Biochemist: How does a small helical protein grip a surface where greasy leucines and phenylalanines lie alongside charged glutamates and aspartates? That is the problem at this site on murein DD-endopeptidase / murein LD-carboxypeptidase from Pseudomonadota.

The target sequence is: MFFRPTLRKAFPALVVGLLLNFGARADEAAVPVQHEAGSFVGRVVDQASASVATVENTLEKALDLIGIRYRRGGTSPDTGFDCSGFVSHVFKEGLGLYLPHNAKQIAKSGEVVAKTELQPGDLVFFNTMRRAFSHVGIYLGDNKFVHSPRAGGKVRVEDMTDSYWRKRFNGARRVAVE

The starting minibinder, 69 residues long, is: MIEKEIKKVLKKNIKYLIEKFSNNPPTFQEILKEIRKILKKHFPNVTLRVRDFVSYAKKFQEELKKAKK

Structure prediction before any mutation:
């Protein structure tokens, strides 16, 4: 366990690269989220901020579960999760929304979302067993999703542009928040 | 603006992040965890967006890959 010479020699360039790239964050959605209220139409902005905060809390709960083992039929942190058990648990805890413990049945919930219109919190579906909508995860933005992947795995973030997931993408759904 | 303050906090912690991962190549999850920890510590009363955590973690991982070349 040690500093590799190549990483150490690259330290000044790495620092400069990080400074430049942290300054170049991509723009957010058109609706601004300001934590001090009031330079916009306050009531509309406040409603949008509350809905965003609810979705964000739900996504935070999903990230808190990273590392919990996959378990076939699992629906809780204590037992572990399968793919639909993970999604069902997150939406129950974050939104009070009860989704079925079955990926295909979850796919019947909510509105169809085009891949180009994905937003954080949308459900993304994959064909992992030669069956449409056989696997489900939660979209996080920037082509990343979080899921409980398979036996031997743990809840983790993966990239939808990786060839395995890109080839198996079946569609997306947006579950309505009342 | 909160975005400017987030960038300042991440810049202050660049050395910590590099040192944290200098001995082992990090997974995306490990980078994400550290960025979340730093930002939640410095902005405890603010609802930060998960897509921003993901964006910063992705950028950091990309820069680590460049530095190894």
């Amino acid at each position: 366990m040690f500093f590799r010479p190549t990483l150490r020699k690259a330290f000044p360039a790495l620092v400069v690269g990080l400074l430049l790239n942290f300054g170049a964050r991509a723009d957010e959605a058109a609706v601004p989220v300001q934590h001090e209220a009031g330079s916009f139409v306050g009531r509309v902005v406040d409603q949008a901020s509350a809905s965003v905060a609810t979705v964000e809390n739900t996504l935070e709960k999903a990230l808190d579960l990273i590392g919990i083992r996959y378990r076939r039929g699992g629906t809780s942190p204590d037992t572990g999760f399968d793919c639909s058990g993970f999604v069902s648990h997150v939406f129950k805890e974050g939104l009070g929304l009860y989704l079925p413990h079955n990926a295909k049945q979850i796919a019947k919930s909510g509105e169809v979302v085009a891949k180009t219109e994905l937003q954080p919190g949308d459900l993304v579906f994959f064909n992992t067993m030669r069956r449409a909508f056989s696997h489900v995860g939660i979209y996080l933005g920037d082509n990343k999703f979080v899921h409980s992947p398979r036996a031997g795995g743990k809840v983790r973030v993966e990239d939808m542009t990786d060839s395995y997931w890109r080839k198996r993408f079946n569609g997306a759904r947006r579950v309505a928040v009342e | 603006m909160i975005e400017k303050e987030i960038k300042k906090v991440l810049k202050k912690n660049i050395k910590y992040l590099i040192e944290k991962f200098s001995n082992n190549p990090p997974t995306f999850q490990e980078i994400l965890k550290e960025i979340r920890k730093i930002l939640k510590k410095h902005f405890p009363n603010v609802t930060l967006r998960v897509r921003d955590f993901v964006s910063y973690a992705k950028k950091f991982q990309e820069e680590l890959k460049k530095a190894k070349k």

Structural biologist: The structures and binding effects here are all computed estimates, and only experiments could confirm them. In the starting model, binder helices 1 and 3 meet a hydrophobic stretch of the target from Phe11 to Phe22. Helix 2 and the start of helix 3 face the target helix bearing Glu56, Glu60, Leu63 and Asp64, and the strands beside it. Each mutant is made from, and compared with, the best design so far, called the reference.

Biochemist: What happens with L10M, D52A, E63Y and A67S together?

Structural biologist: Predicted affinity is far lower. In the reference, binder Leu10 touches target Phe22, and binder Glu63 lies against target Leu14, Gly17 and Leu18 while hydrogen-bonding to Asn21. A bulky tyrosine may fit poorly there, but the mutant has no reliable placement, and no single replacement can be blamed.

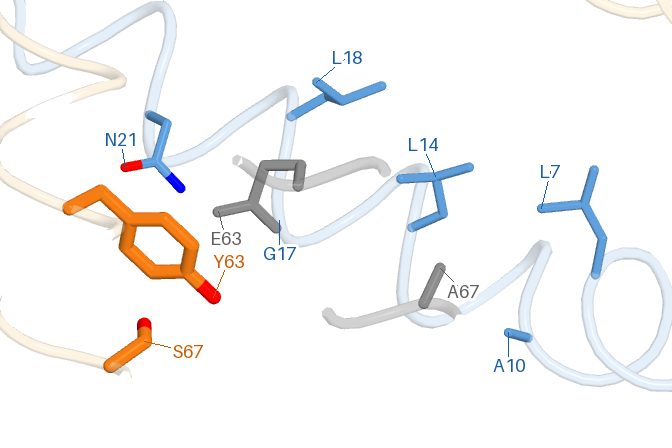
E63Y and A67S laid onto the reference pose near target Leu14, Leu18 and Asn21, with old side chains gray, new ones orange and target residues blue. Dashes in these pictures mark polar contacts in a single prediction; a bond that most other predictions lack is treated as absent in the text.

Biochemist: And F28L, V50I, D52E and Y56F?

Structural biologist: They bring a large predicted loss. Binder Phe28 normally rests on target Lys144 and Val157, binder Tyr56 on target Phe22, and binder Val50 among target Leu59, Glu60, Leu63 and Leu140. Even conservative replacements alter shape, which may matter at these contacts, though no dependable complex emerges to show how.

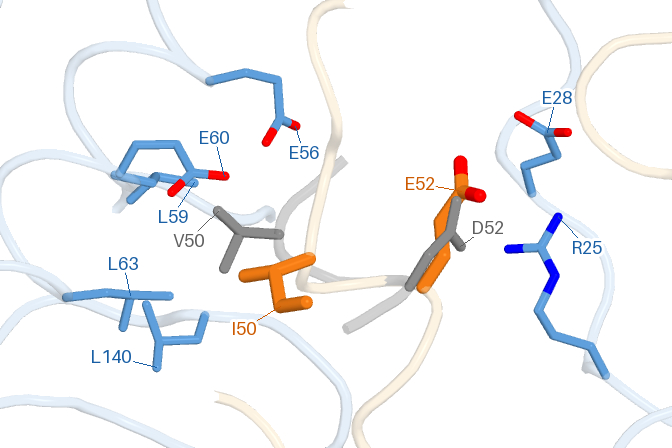
V50I and D52E laid onto the reference pose, with target Arg25, Glu28, Leu59 and Leu63.

Biochemist: What does E63R do in helix 3?

Structural biologist: Predicted affinity is about the same. Arginine gives up the glutamate's packing and its hydrogen bond to target Asn21, and the binder shifts, losing helix 1 contacts with target Leu18 and Phe22. The contacts do not explain why this costs so little. The reference stays.

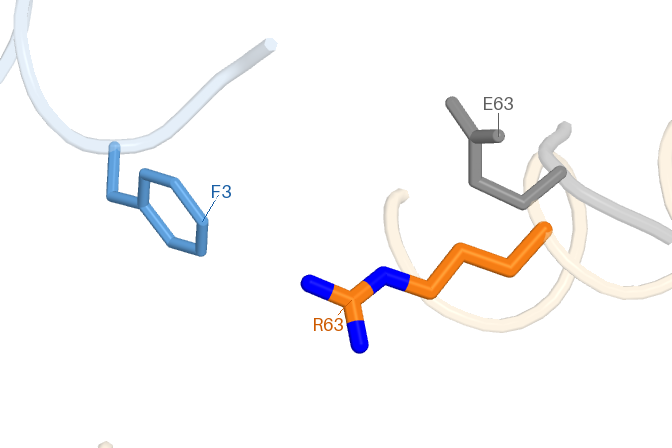
E63R with the old binder laid onto the new pose, showing target Phe3.

Biochemist: How about N23K, Q29D, R49N and A67E?

Structural biologist: That mutant is predicted to bind much more weakly. In the reference, binder loop residues Asn23 and Arg49 touch target Met1 and Glu56 respectively, and binder Gln29 hydrogen-bonds to the backbone of target Val157. Extra negative charge may suit this acidic region badly, but the mutant's position is too uncertain to tell.

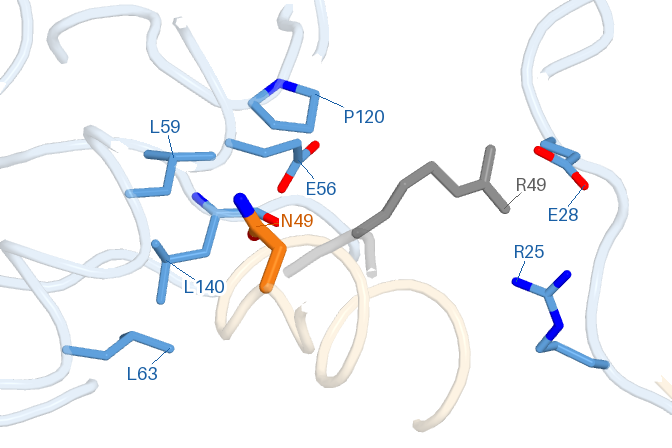
R49N laid onto the reference pose, with target Arg25, Glu28 and Glu56.

Biochemist: What of K15V, in helix 1?

Structural biologist: It gives a predicted loss. Binder Lys15 lies against target Phe11, whereas valine makes no lasting contact. Lysine's long hydrocarbon stem can cover an aromatic ring, and valine, though hydrophobic, is probably too short to reach.

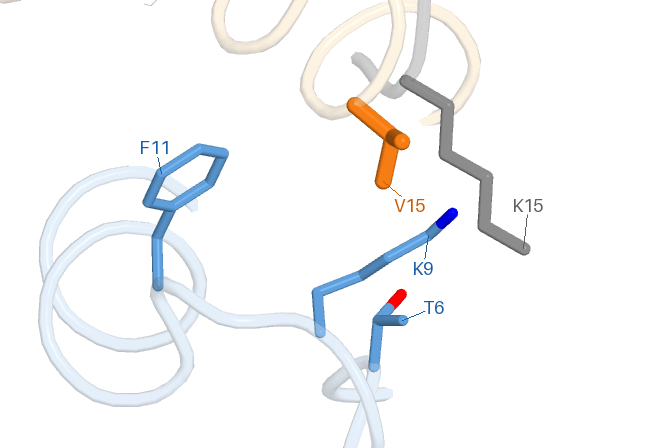
K15V with target Thr6, Lys9 and Phe11.

Biochemist: And the charge reversal K58E, in helix 3?

Structural biologist: Predicted affinity is essentially unchanged. Binder Lys58 hydrogen-bonds to the backbone of target Asp142 and touches Lys144. Glutamate instead forms a salt bridge with target Lys144 but sits near the like charge of Asp159, and some packing elsewhere disappears. These effects plausibly cancel, and the replacement is not kept.

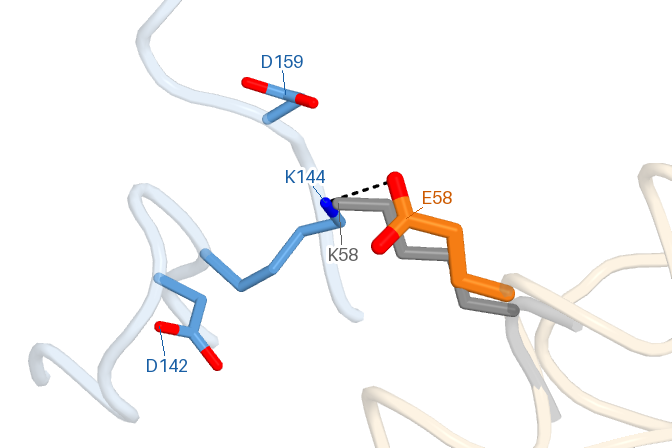
K58E with target Asp142, Lys144 and Asp159.

Biochemist: What follows from R36K, in helix 2?

Structural biologist: The mutant is predicted to bind more weakly. Binder Arg36 forms salt bridges with target Glu60 and Asp64 while lying over Leu63. Lysine still touches that patch but bridges only to Asp64, and the binder shifts. Arginine's broad guanidinium group seems better able to span the carboxylates.

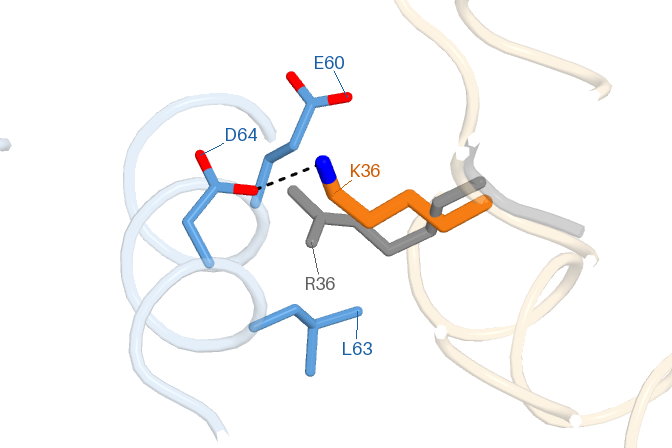
R36K with target Glu60, Leu63 and Asp64.

Biochemist: Suppose E3D, N23Y, R36A and A67F come together.

Structural biologist: Then predicted affinity is much lower. The binder sits differently, and none of the new side chains holds a contact. Alanine cannot make the salt bridges of binder Arg36, a likely contributor, although the other replacements cloud the comparison.

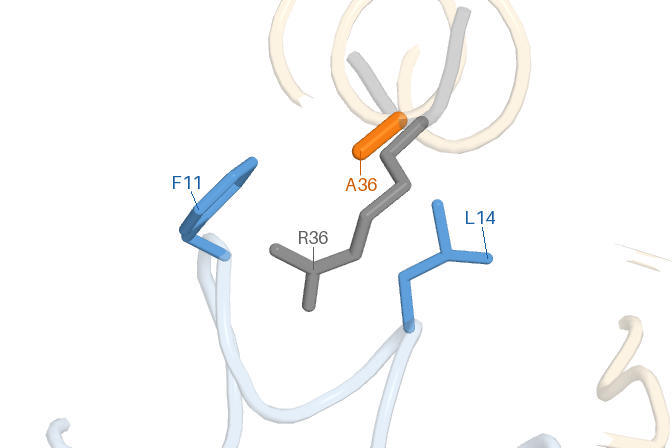
R36A with the old binder laid onto the new pose, showing target Phe11 and Leu14.

Biochemist: How does Q29M, in helix 2, fare?

Structural biologist: There is a large predicted loss, with no trustworthy binding arrangement. Binder Gln29 touches target Ile66 and Val157 and hydrogen-bonds to the Val157 backbone. Methionine is similar in length but its side chain cannot donate a hydrogen bond, suggesting that the polar link matters.

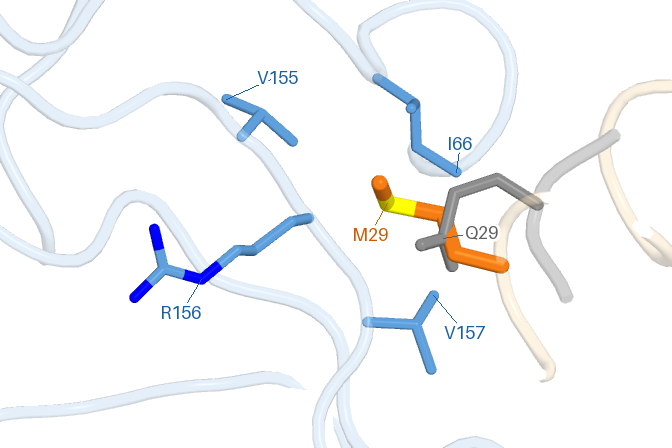
Q29M with target Ile66, Arg156 and Val157.

Biochemist: And E19K, V50I, D52N and L64F?

Structural biologist: Predicted affinity is lower. Binder Ile50 keeps valine's contacts, binder Asn52 adds a hydrogen bond to the backbone of target Glu28, and binder Phe64, like the leucine before it, only grazes target Leu14. Meanwhile binder Gln29 leaves target Ile66, and position 19 loses a faint contact with target Phe3. These modest changes do not clearly explain the result.

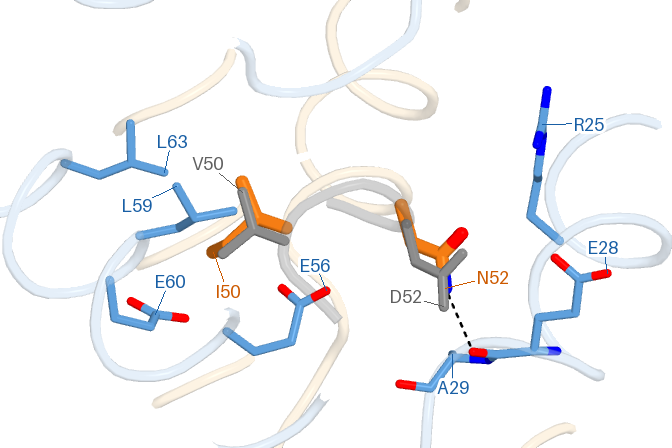
V50I and D52N with target Glu28, Glu56, Leu59 and Leu63.

Biochemist: What about L10K, in helix 1?

Structural biologist: It is predicted to bind more weakly. Leucine's contact with target Phe22 gives way to lysine touching target Gly23 and forming a salt bridge with Asp27. The binder shifts, and helix 1 loses contacts with target Phe11 and Leu18. The new charge pair apparently does not repay the disturbed hydrophobic packing.

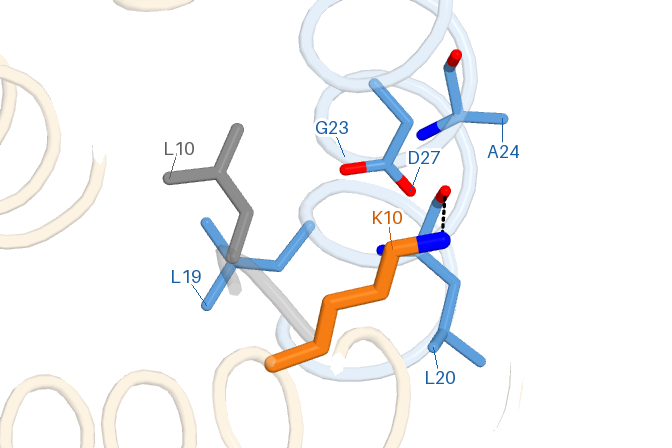
L10K with the old binder laid onto the new pose, showing target Leu19, Gly23 and Asp27.

Biochemist: What is the effect of R36E?

Structural biologist: A large predicted loss. The salt bridges to target Glu60 and Asp64 vanish, and the binder adopts another orientation in which the glutamate has no stable partner. Repulsion is a reasonable inference, and the lysine and alanine mutants also fit a preference for arginine here.

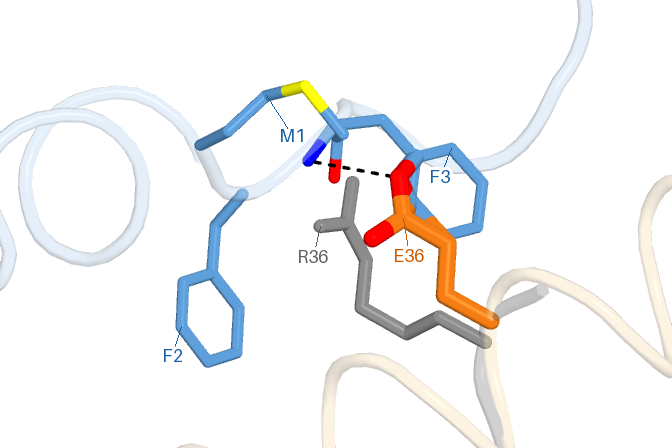
R36E with the old binder laid onto the new pose, showing target Met1, Phe2 and Phe3.

Biochemist: And L32F, a turn away on helix 2?

Structural biologist: Predicted affinity is far lower. Binder Leu32 meets target Leu63 in the reference, while the mutant cannot be placed with confidence. The larger, rigid ring may crowd the interface or the binder's own helices.

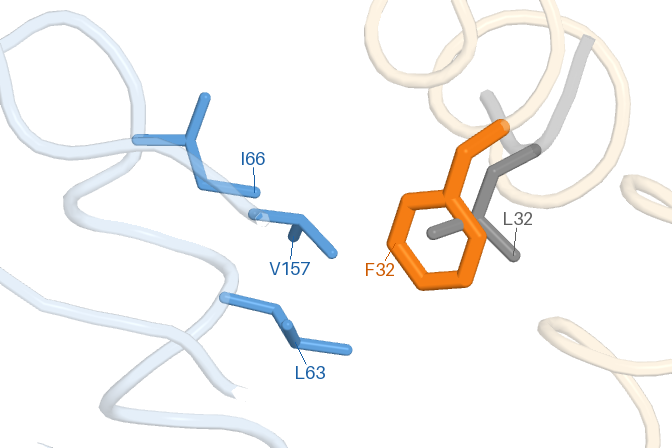
L32F with target Leu63, Ile66 and Val157.

Biochemist: How do E3Q, N23M, V50F and K58R behave together?

Structural biologist: The mutant is predicted to bind far more weakly, and its docking is unresolved. Binder Val50 nestles among target leucines while its backbone hydrogen-bonds to target Glu56. Phenylalanine could overfill that space, though this combination does not isolate it.

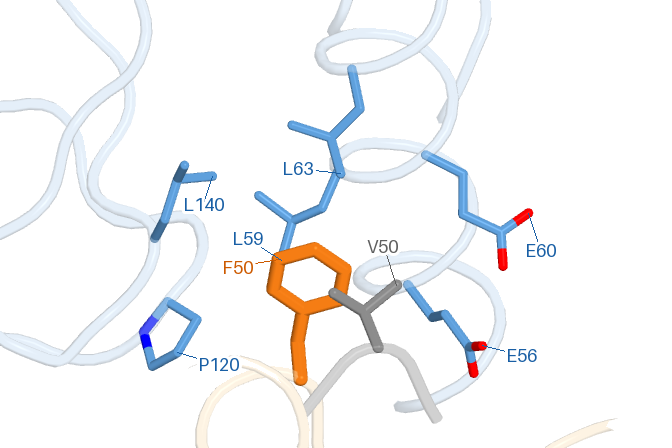
V50F with target Glu56, Leu59, Leu63 and Leu140.

Biochemist: What does L32N give?

Structural biologist: A large predicted loss, without a credible complex. Asparagine puts a polar amide where leucine offered hydrocarbon to target Leu63. Taken with L32F, this suggests that the position needs both hydrophobicity and a leucine-like shape.

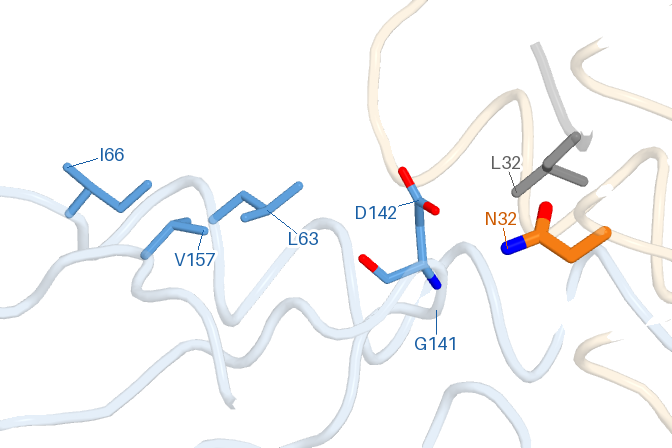
L32N with target Leu63, Ile66 and Val157.

Biochemist: And K33L, next door?

Structural biologist: Predicted affinity is higher. Binder Lys33 has no persistent target contact, but leucine settles against target Ile66, plausibly extending the hydrophobic interface. Binder Val54 also gains target Asp142, while binder Leu32 slips off target Leu63 and binder Lys58 loses its hydrogen bond and its contact with target Lys144. This mutant becomes the reference.

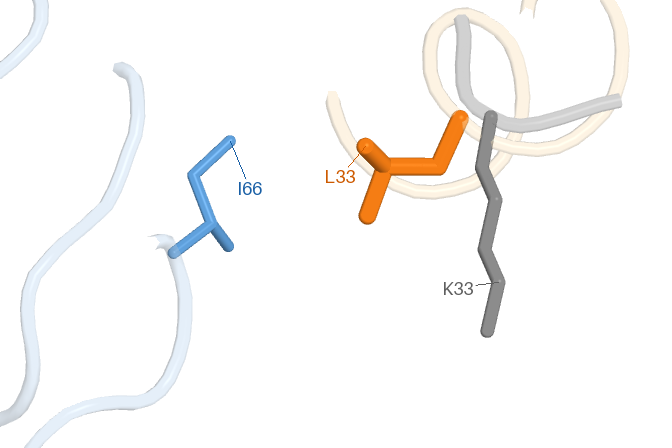
K33L with target Ile66.

Biochemist: On that background, what does V50H do?

Structural biologist: It is predicted to bind much more weakly. Valine sits against target Glu56, Leu59, Glu60 and Leu63, whereas the histidine mutant has no well-defined placement. A bigger, polar ring probably fits badly. That agrees with the phenylalanine mutant, and with aliphatic isoleucine preserving the contacts in one of its combinations.

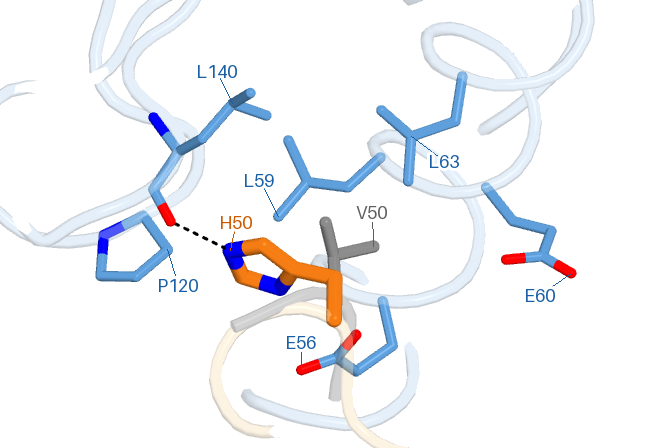
V50H with target Glu56, Leu59, Glu60 and Leu63.

Biochemist: What about P25D, Q29S, R49K and K58S?

Structural biologist: Together they give a predicted gain and are carried forward. Binder Ser29 keeps the hydrogen bond to the target Val157 backbone while shedding glutamine's contacts with target Ile66 and Arg156. Binder Lys49 touches target Glu56 as arginine did, binder Ser58 only brushes target Asp142 and Lys144, and loop position 25 still has no stable partner. The binder shifts, bringing its Ile18 from target Leu7 onto Val15, and its Ala67 onto target Leu14. That repacking may help, but no one replacement can take the credit.

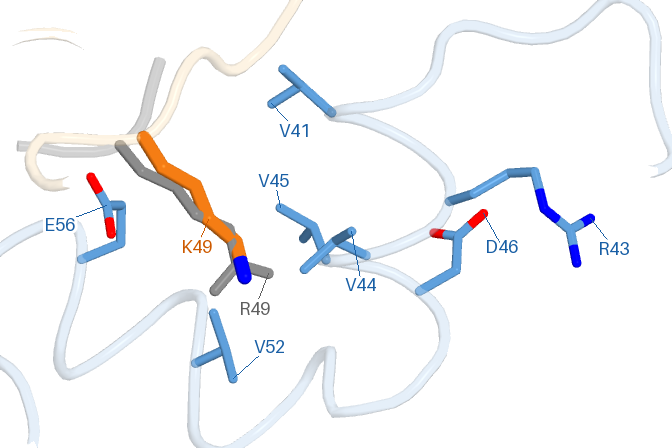
R49K with target Arg43, Asp46, Val52 and Glu56.

Biochemist: Which design is best overall?

Structural biologist: The one combining P25D, Q29S, K33L, R49K and K58S. It is predicted to bind far more tightly than the starting design, and its interface is modelled with confidence.

Its sequence is: MIEKEIKKVLKKNIKYLIEKFSNNDPTFSEILLEIRKILKKHFPNVTLKVRDFVSYASKFQEELKKAKK

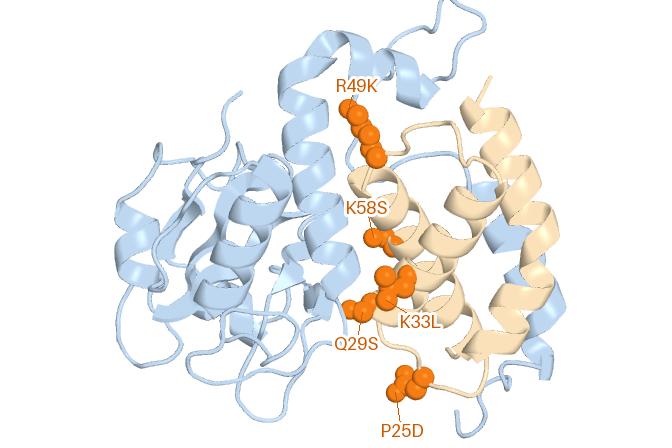
The whole final complex, with the target pale blue, the binder pale orange and side chains that differ from the start as orange spheres.

Biochemist: So what does this target want from a binder?

Structural biologist: The predictions favor well-fitted aliphatic side chains bordered by specific polar contacts. On binder helix 2, that means arginine at 36 to span target Glu60 and Asp64, leucine at 32, which again meets target Leu63 in the final model, and leucine at 33 against target Ile66. Binder position 29 appears to need a neutral hydrogen-bond donor, glutamine or serine, for the target Val157 backbone. At binder position 50, compact valine suits the space among the target's leucines.

Along the target's hydrophobic stretch, the predictions favor leucine over lysine at binder position 10, and lysine over valine at 15. Binder Ile14, Ile18 and Phe60 also cover that stretch, though their roles are untested, while binder positions 58 and 63 each tolerate a charge reversal. The predictions argue against rings at 50, an aromatic or polar residue at 32, methionine at 29, and giving up arginine at 36, especially for an acid.